# A minibinder along the strands of an Actinomycetes protein

The surface this binder covers is a run of exposed, largely hydrophobic strands, flanked by helices, on an unannotated Actinomycetes protein. The binder is a 64-residue minibinder. Every structure and binding outcome here comes from prediction rather than experiment.

Target: MVFQQFNLFPHLSAIDNIALAVHSVTGKSKEEARERAALELKKVGLIKWAMNHPAQLSGGQQQRVAIARALSLDPKLMLFDEPTSALDPELVGEVLAVMRQLAETGMTMVVVTHEMGFAKEVGDQCIFMEDGYTVASGGADFFDTCTNERARQFIGSVL

Starting binder: MEDLVETLRKYLDELMKNKTVFIIFPDDSKRVREVIIDIAKERGVTVVVISSSDDGEYVYLIRL

Structure prediction before any mutation:
């Protein structure tokens, strides 16, 4: 089953954005979906904002609600595709903190990012791509052991 | 130098077994996303996508 979700629905609260996804995808009752949504909001630190609408949330809070909505569907794999690139710099840290917590609980994650510090902290495997090819790869020691000239240049420009 | 598709097929099979964090520093994040989703569909793997792009989030639930 493939389910496509867009940005948060502006007319729904944070909890109801998540509950709608649970109800629609899993078929749980609206009451059960709301209970699940509350649990997922708690995991991302937003239970106190459950009744707030997206316009009342920062971009970082909206992204954490989106992560909670994704978690409520019990995914086998989470793909983070540049999850912080559109956020103001002051809000990036709170989204990365949630992602670190997910990594610590053993969630299988693929993170497409330019956030070098995050990658160094949590990455078990790293690849650097150029022109549609993998030009460098490594494990957790990638930043220390990489000898590829283009990857080293990239690492040097942001560290 | 390996093709993106060959690399991702190899690592996704291993990642699903080991519950690890795989970091990709992309040249084209949209292409990377599309390839990962296609491989997950082939494997019958539920994938949830979190993105900050105008395309929003994509949730792919693929029954095993």

Binder strand 1 lies between target segments M109–T113 and Q125–M129, hydrogen-bonding to both backbones, while strand 2 pairs with target L77–D81. Each trial is compared with the baseline, the best design up to that point. Swaps always name binder residues.

## Strand 1 and the periphery

Trial 1 makes L4H and T46V. L4 rests on target M129, and T46 sits against target P75. Once both are made, the predicted interaction is preserved, and the baseline stays. H4 adds contact with target G132 and Y133, while V46 repeats threonine's contacts. Both positions keep their backbone hydrogen bonds, which may explain the tolerance.

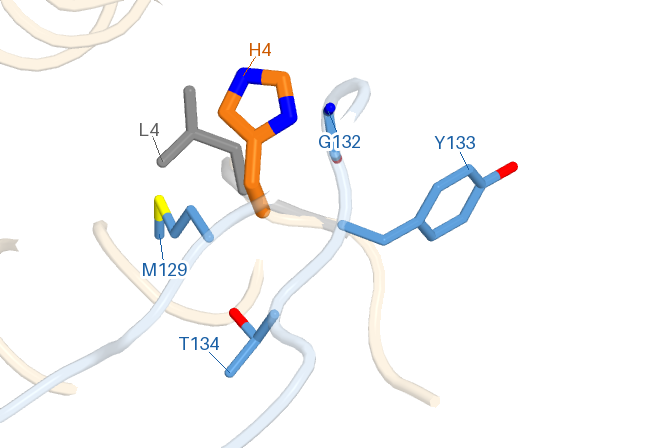
L4H beside target M129, G132 and Y133, with the old side chain gray, the new one orange and target residues blue. Here and below, any dashes link polar atoms that lie close in one sampled model; only those that persist from model to model count as bonds in the text.

Trial 2 combines E2H, I23V, I24Y and D55I. In strand 1, I23 contacts target V111, A119 and C126, and I24 contacts target V110, V112 and M129. E2 pairs with the target T134 backbone, and D55 has no steady partner. The way I see it, the set is a loss for predicted binding. No reliable pose emerges, so I can only suspect that tyrosine crowds the strand or valine underfills it.

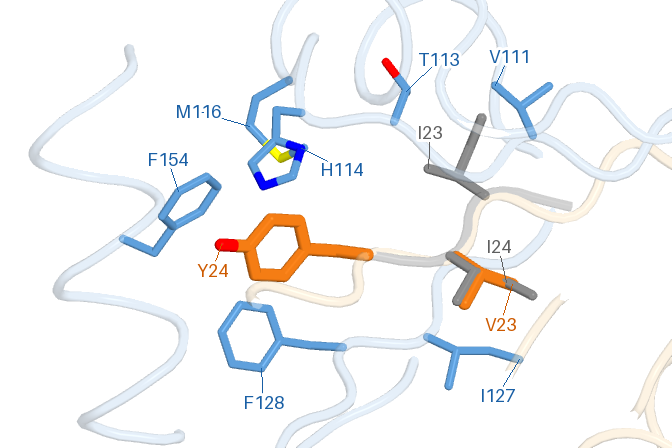
I23V and I24Y near target V111, T113 and I127.

Trial 3 is Y58K, in strand 3, where the tyrosine grazes target Q5. In the model, binding appears unaffected, and the swap is dropped. Lysine only grazes Q5 too, so there is probably little to gain or lose.

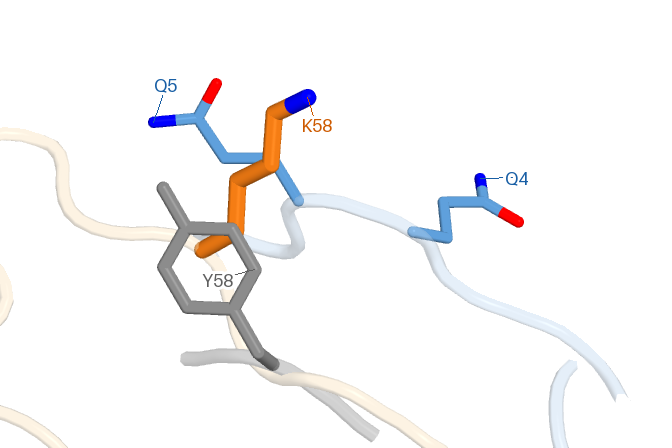
Y58K near target Q4 and Q5, with the old binder laid onto the new pose.

Trial 4 makes M16Y, I23H, F25K and S52H. Besides changing I23, it replaces F25, which nestles among target M116, A119, F128, F143 and F154. M16 brushes target L77, and S52 touches target P83. Predicted affinity is severely compromised, with no trustworthy pose. Burying histidine and a charged lysine in hydrophobic sites is the likely cost, though neither is tested alone.

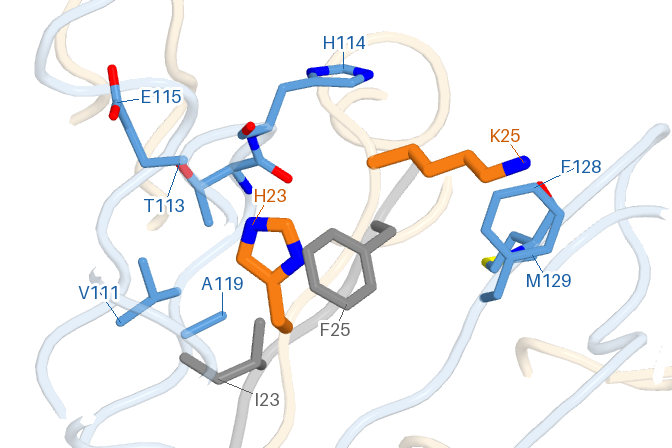
F25K and I23H near target V111, A119 and F128, with the variant laid onto the earlier design's pose.

Trial 5 is F22L, where the strand 1 phenylalanine lies against target V110, Q125 and I127. The calculation suggests better binding, and this becomes the baseline. Leucine keeps the same partners, and binder Y11 gains a hydrogen bond to target S137. Leucine may fit more easily, but the contacts do little to explain the gain.

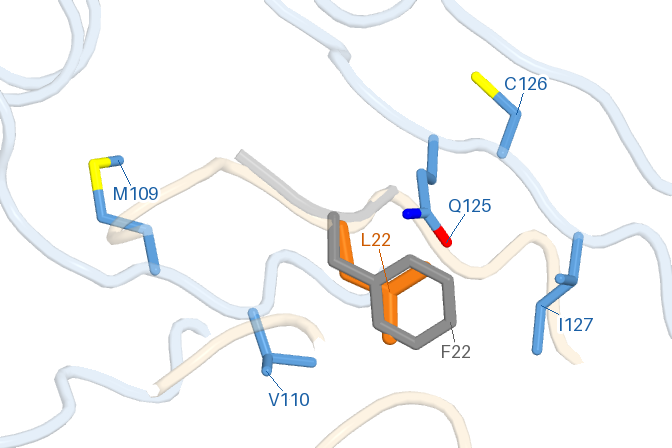
F22L among target V110, Q125 and I127.

## Strand 2 and the target's helical face

Trial 6 is I50Y, replacing an isoleucine that meets target I67, A70 and F80. Here the swap keeps predicted binding steady and is not retained. Tyrosine holds F80 but trades the two helix residues for target P83, apparently an even exchange.

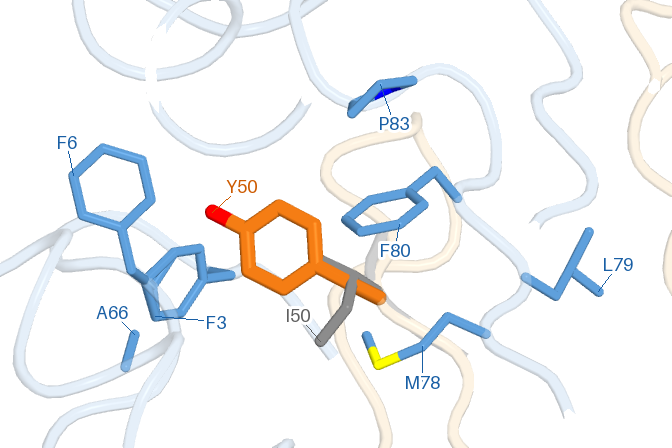
I50Y near target A66, F80 and P83.

Trial 7 is V48G, removing a side chain that touches target A70 and P75. With glycine in place, the modeled interaction is preserved, and the baseline stands. The backbone bonds to target L77 and L79 survive, and binder I50 picks up target Q63 and A66, perhaps compensating.

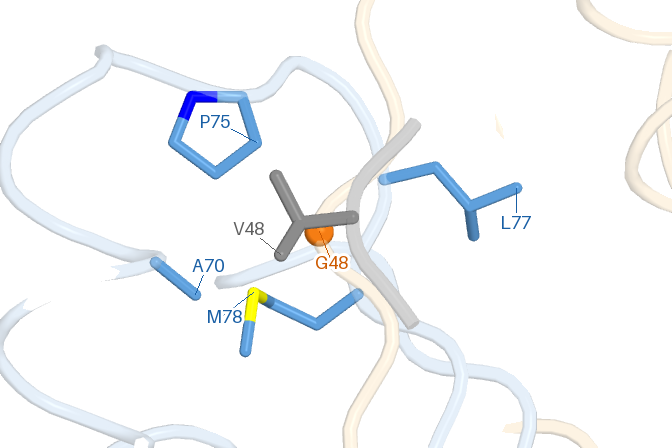
V48G near target A70, P75 and L77.

## The paired strands and their neighbors

Trial 8 is L22V, at the leucine that contacts target V110, Q125 and I127 and pairs with the target M109 and V111 backbone. I read this as a predicted loss for binding. V22 instead touches target A119 and pairs with Q125 and I127, as binder I23 did, while binder T20 loses its bond to M109. The strand seems to slip out of register, perhaps because valine is too short for the original site.

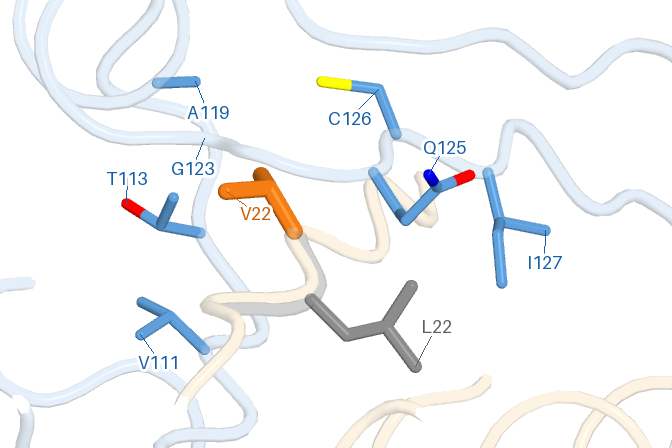
L22V among target V111, A119, Q125 and I127.

Trial 9 makes P26M, I36P, Y60E and L61S. P26 touches target V112 and H114, I36 in helix 2 touches target L79 and V110, and Y60 and L61 skim the target's N-terminus. The modeled set appears to impair binding. E60 gains a salt bridge to target R69, but M26 moves to target M129 and P36 loses V110. Proline may also distort helix 2, though the causes cannot be separated.

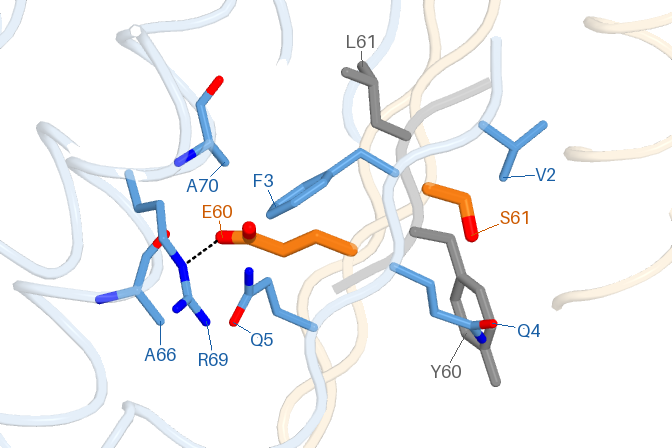
Y60E and L61S near target F3, Q5, R69 and A70.

Trial 10 joins K19N and V47L to V48G and I50Y. K19 barely reaches target T108, V47 rests on target L77, and V48 and I50 both touch target A70. Predicted affinity is improved, and all four swaps carry forward. N19 hydrogen-bonds to T108, and L47 stays on L77. Y50 now hydrogen-bonds to target Q63 and spreads across target A66, I67, F80 and P83. Glycine may make room for the ring, since each was neutral alone, but N19 or L47 could equally be responsible.

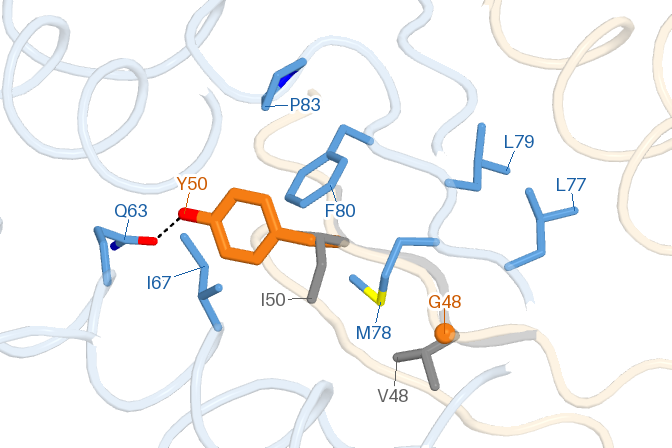
I50Y and V48G near target Q63, I67, F80 and P83.

Trial 11 makes L8M, I36T, S51H and E57L. L8 grazes target I127, I36 touches target L79, and S51 and E57 hydrogen-bond to target D81 and Q63, respectively. The prediction points to better binding, giving a new baseline. T36, H51 and L57 keep those partners, the last two without hydrogen bonds, and M8 brushes target V110. Binder E2, T7 and M16 gain hydrogen bonds, so the benefit may be indirect.

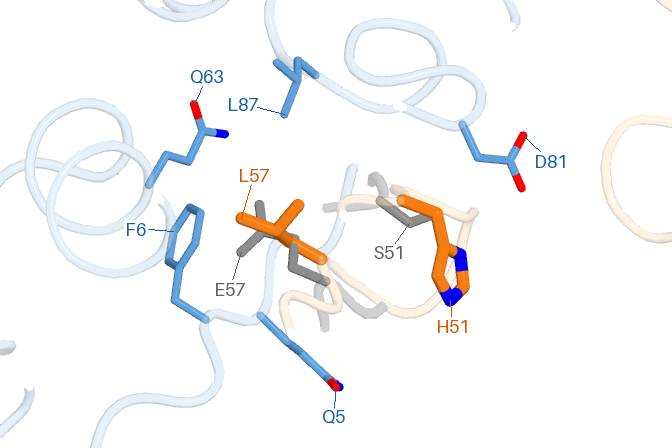
E57L and S51H near target Q63 and D81.

Trial 12 makes I24V and P26A in strand 1. I24 contacts target V110, I127 and M129, and P26 contacts target V112. Here the pair raises predicted binding and is kept. V24 retains its backbone bonds and sits on V112 and I127, while A26 makes little contact. Binder T7 and S29 gain target M129 and V112, respectively, suggesting that a slimmer strand lets the helices settle closer.

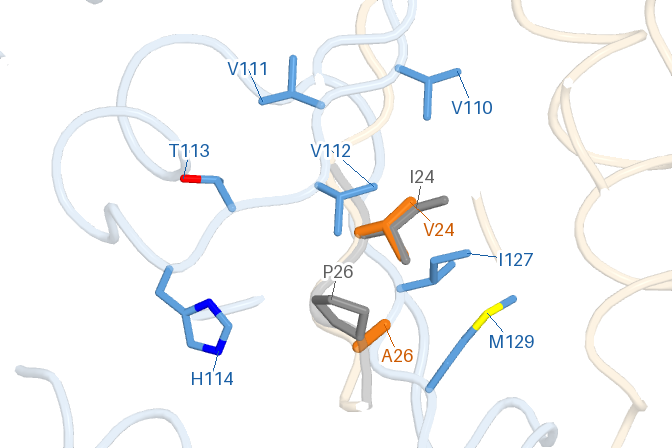
I24V and P26A near target V112, H114, I127 and M129.

## Helix 1, the aromatic pocket and strand 3

Trial 13 makes M1F, E14M, L15W and R63L. Binder M1 touches target Y133, R63 touches target V25, and E14 and L15 graze target Q125 and T108, respectively. Once these are made, the predicted interaction is undermined. F1 adds target V135 and L63 adds target M1, while M14 and W15 hardly engage. The contacts do not explain the loss.

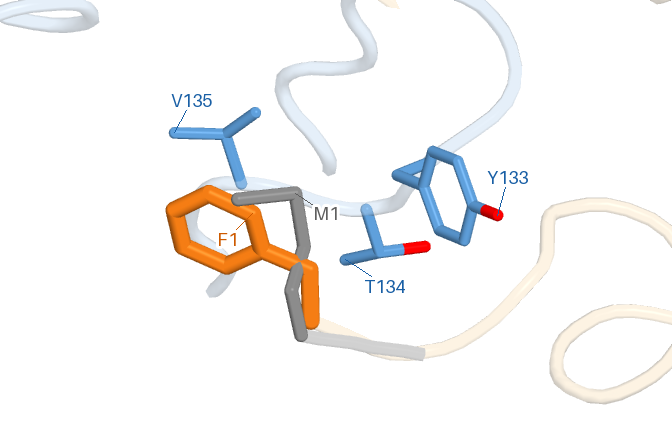
M1F beside target Y133, T134 and V135.

Trial 14 makes T7K, V21L, F25Y and G48V. T7 hydrogen-bonds to target T134, V21 fits among target A103, M109, V122 and G123, F25 fills the aromatic pocket, and G48 offers only backbone. To my eye, this is a loss for modeled binding. K7 drops the hydrogen bond, L21 loses A103 and G123, and Y25 leaves target M116, A119 and F142 for T113 and H114. V48 regains target A70 and P75. The pocket may disfavor a hydroxyl, but any of the four could contribute.

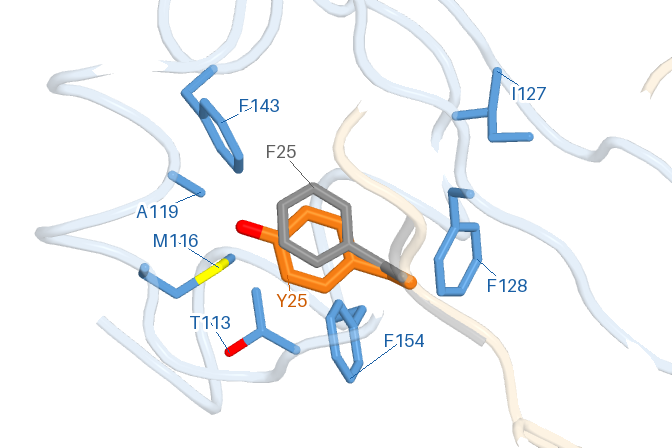
F25Y among target T113, M116, F128, F143 and F154.

Trial 15 makes G56I and L57R in strand 3. G56 has no steady partner, and L57 leans on target Q63. Modeled binding appears unaffected, so neither is kept. I56 grazes target N7, and R57 extends to target A86 and L87 without forming a salt bridge, which may be why the extra reach earns nothing.

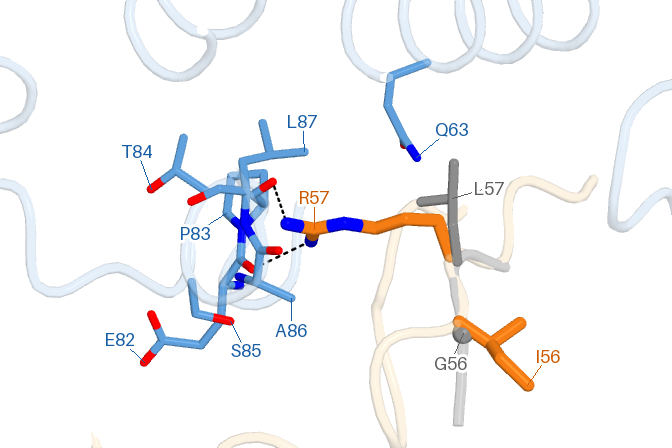
L57R and G56I near target Q63, A86 and L87.

Trial 16 makes Y11K, L15I, L22F and I62V. Y11 lies on target Q125 and I127 and hydrogen-bonds to target S137. L15 grazes target T108, L22 holds its site by target V110, and I62 has no steady contact. Predicted affinity is unaltered, and the baseline stays. K11 hydrogen-bonds to Q125, I15 settles on T108, and F22 matches leucine's contacts. Leucine's earlier advantage may depend on context or be offset here.

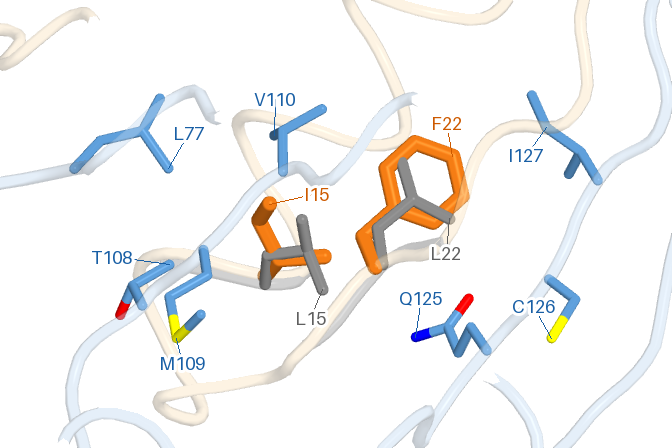
L22F and L15I near target T108, V110, Q125 and I127.

Trial 17 takes L57R alone, again replacing the leucine on target Q63. The calculation suggests unchanged binding, and the swap is dropped. Arginine trades Q63 for target L87, consistent with a permissive edge position.

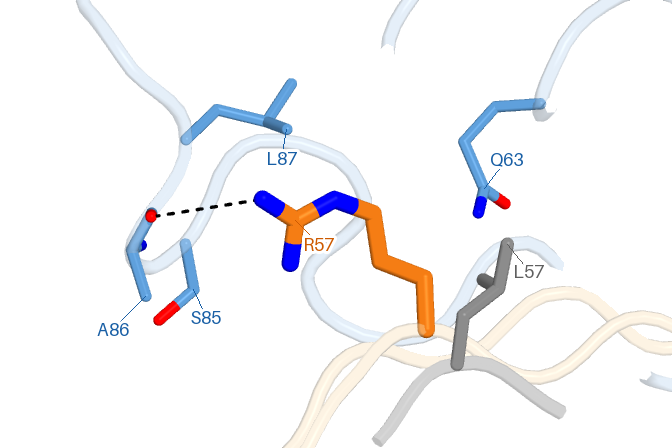
L57R near target Q63, A86 and L87.

## What the target wants

The best design is the one from trial 12, with a confidently modeled interface and far better predicted binding than the start. It carries L8M, K19N, F22L, I24V, P26A, I36T, V47L, V48G, I50Y, S51H and E57L.

Final binder: MEDLVETMRKYLDELMKNNTVLIVFADDSKRVREVTIDIAKERGVTLGVYHSSDDGLYVYLIRL

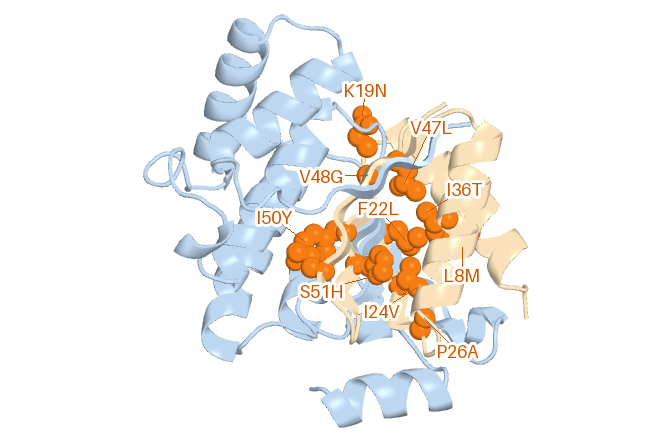
The final complex, with the target pale blue, the binder pale orange and side chains that differ from the start as orange spheres.

The predictions favor a binder that completes the target's sheet, pairing in register with M109–T113, Q125–M129 and L77–D81. Binder strand 1 carries the hydrophobic center. It does best with valine at 21, leucine at 22 (phenylalanine is tolerated), isoleucine at 23, a compact valine and alanine at 24 and 26, and phenylalanine at 25 in the aromatic pocket.

On binder strand 2, the predictions favor tyrosine at 50 against target I67, F80 and P83, with glycine at 48, although that gain comes with other swaps. Binder N19, T7 and R33 supply polar contacts to target T108, T134 and D81, respectively. Binder positions 4, 46, 57 and 58 look permissive.

The models argue against valine at binder position 22. Less certainly, since these appear only in combinations, they discourage polar or charged groups at 23 and 25, a bulky ring at 24, proline in helix 2 and added hydrophobic bulk at the rim.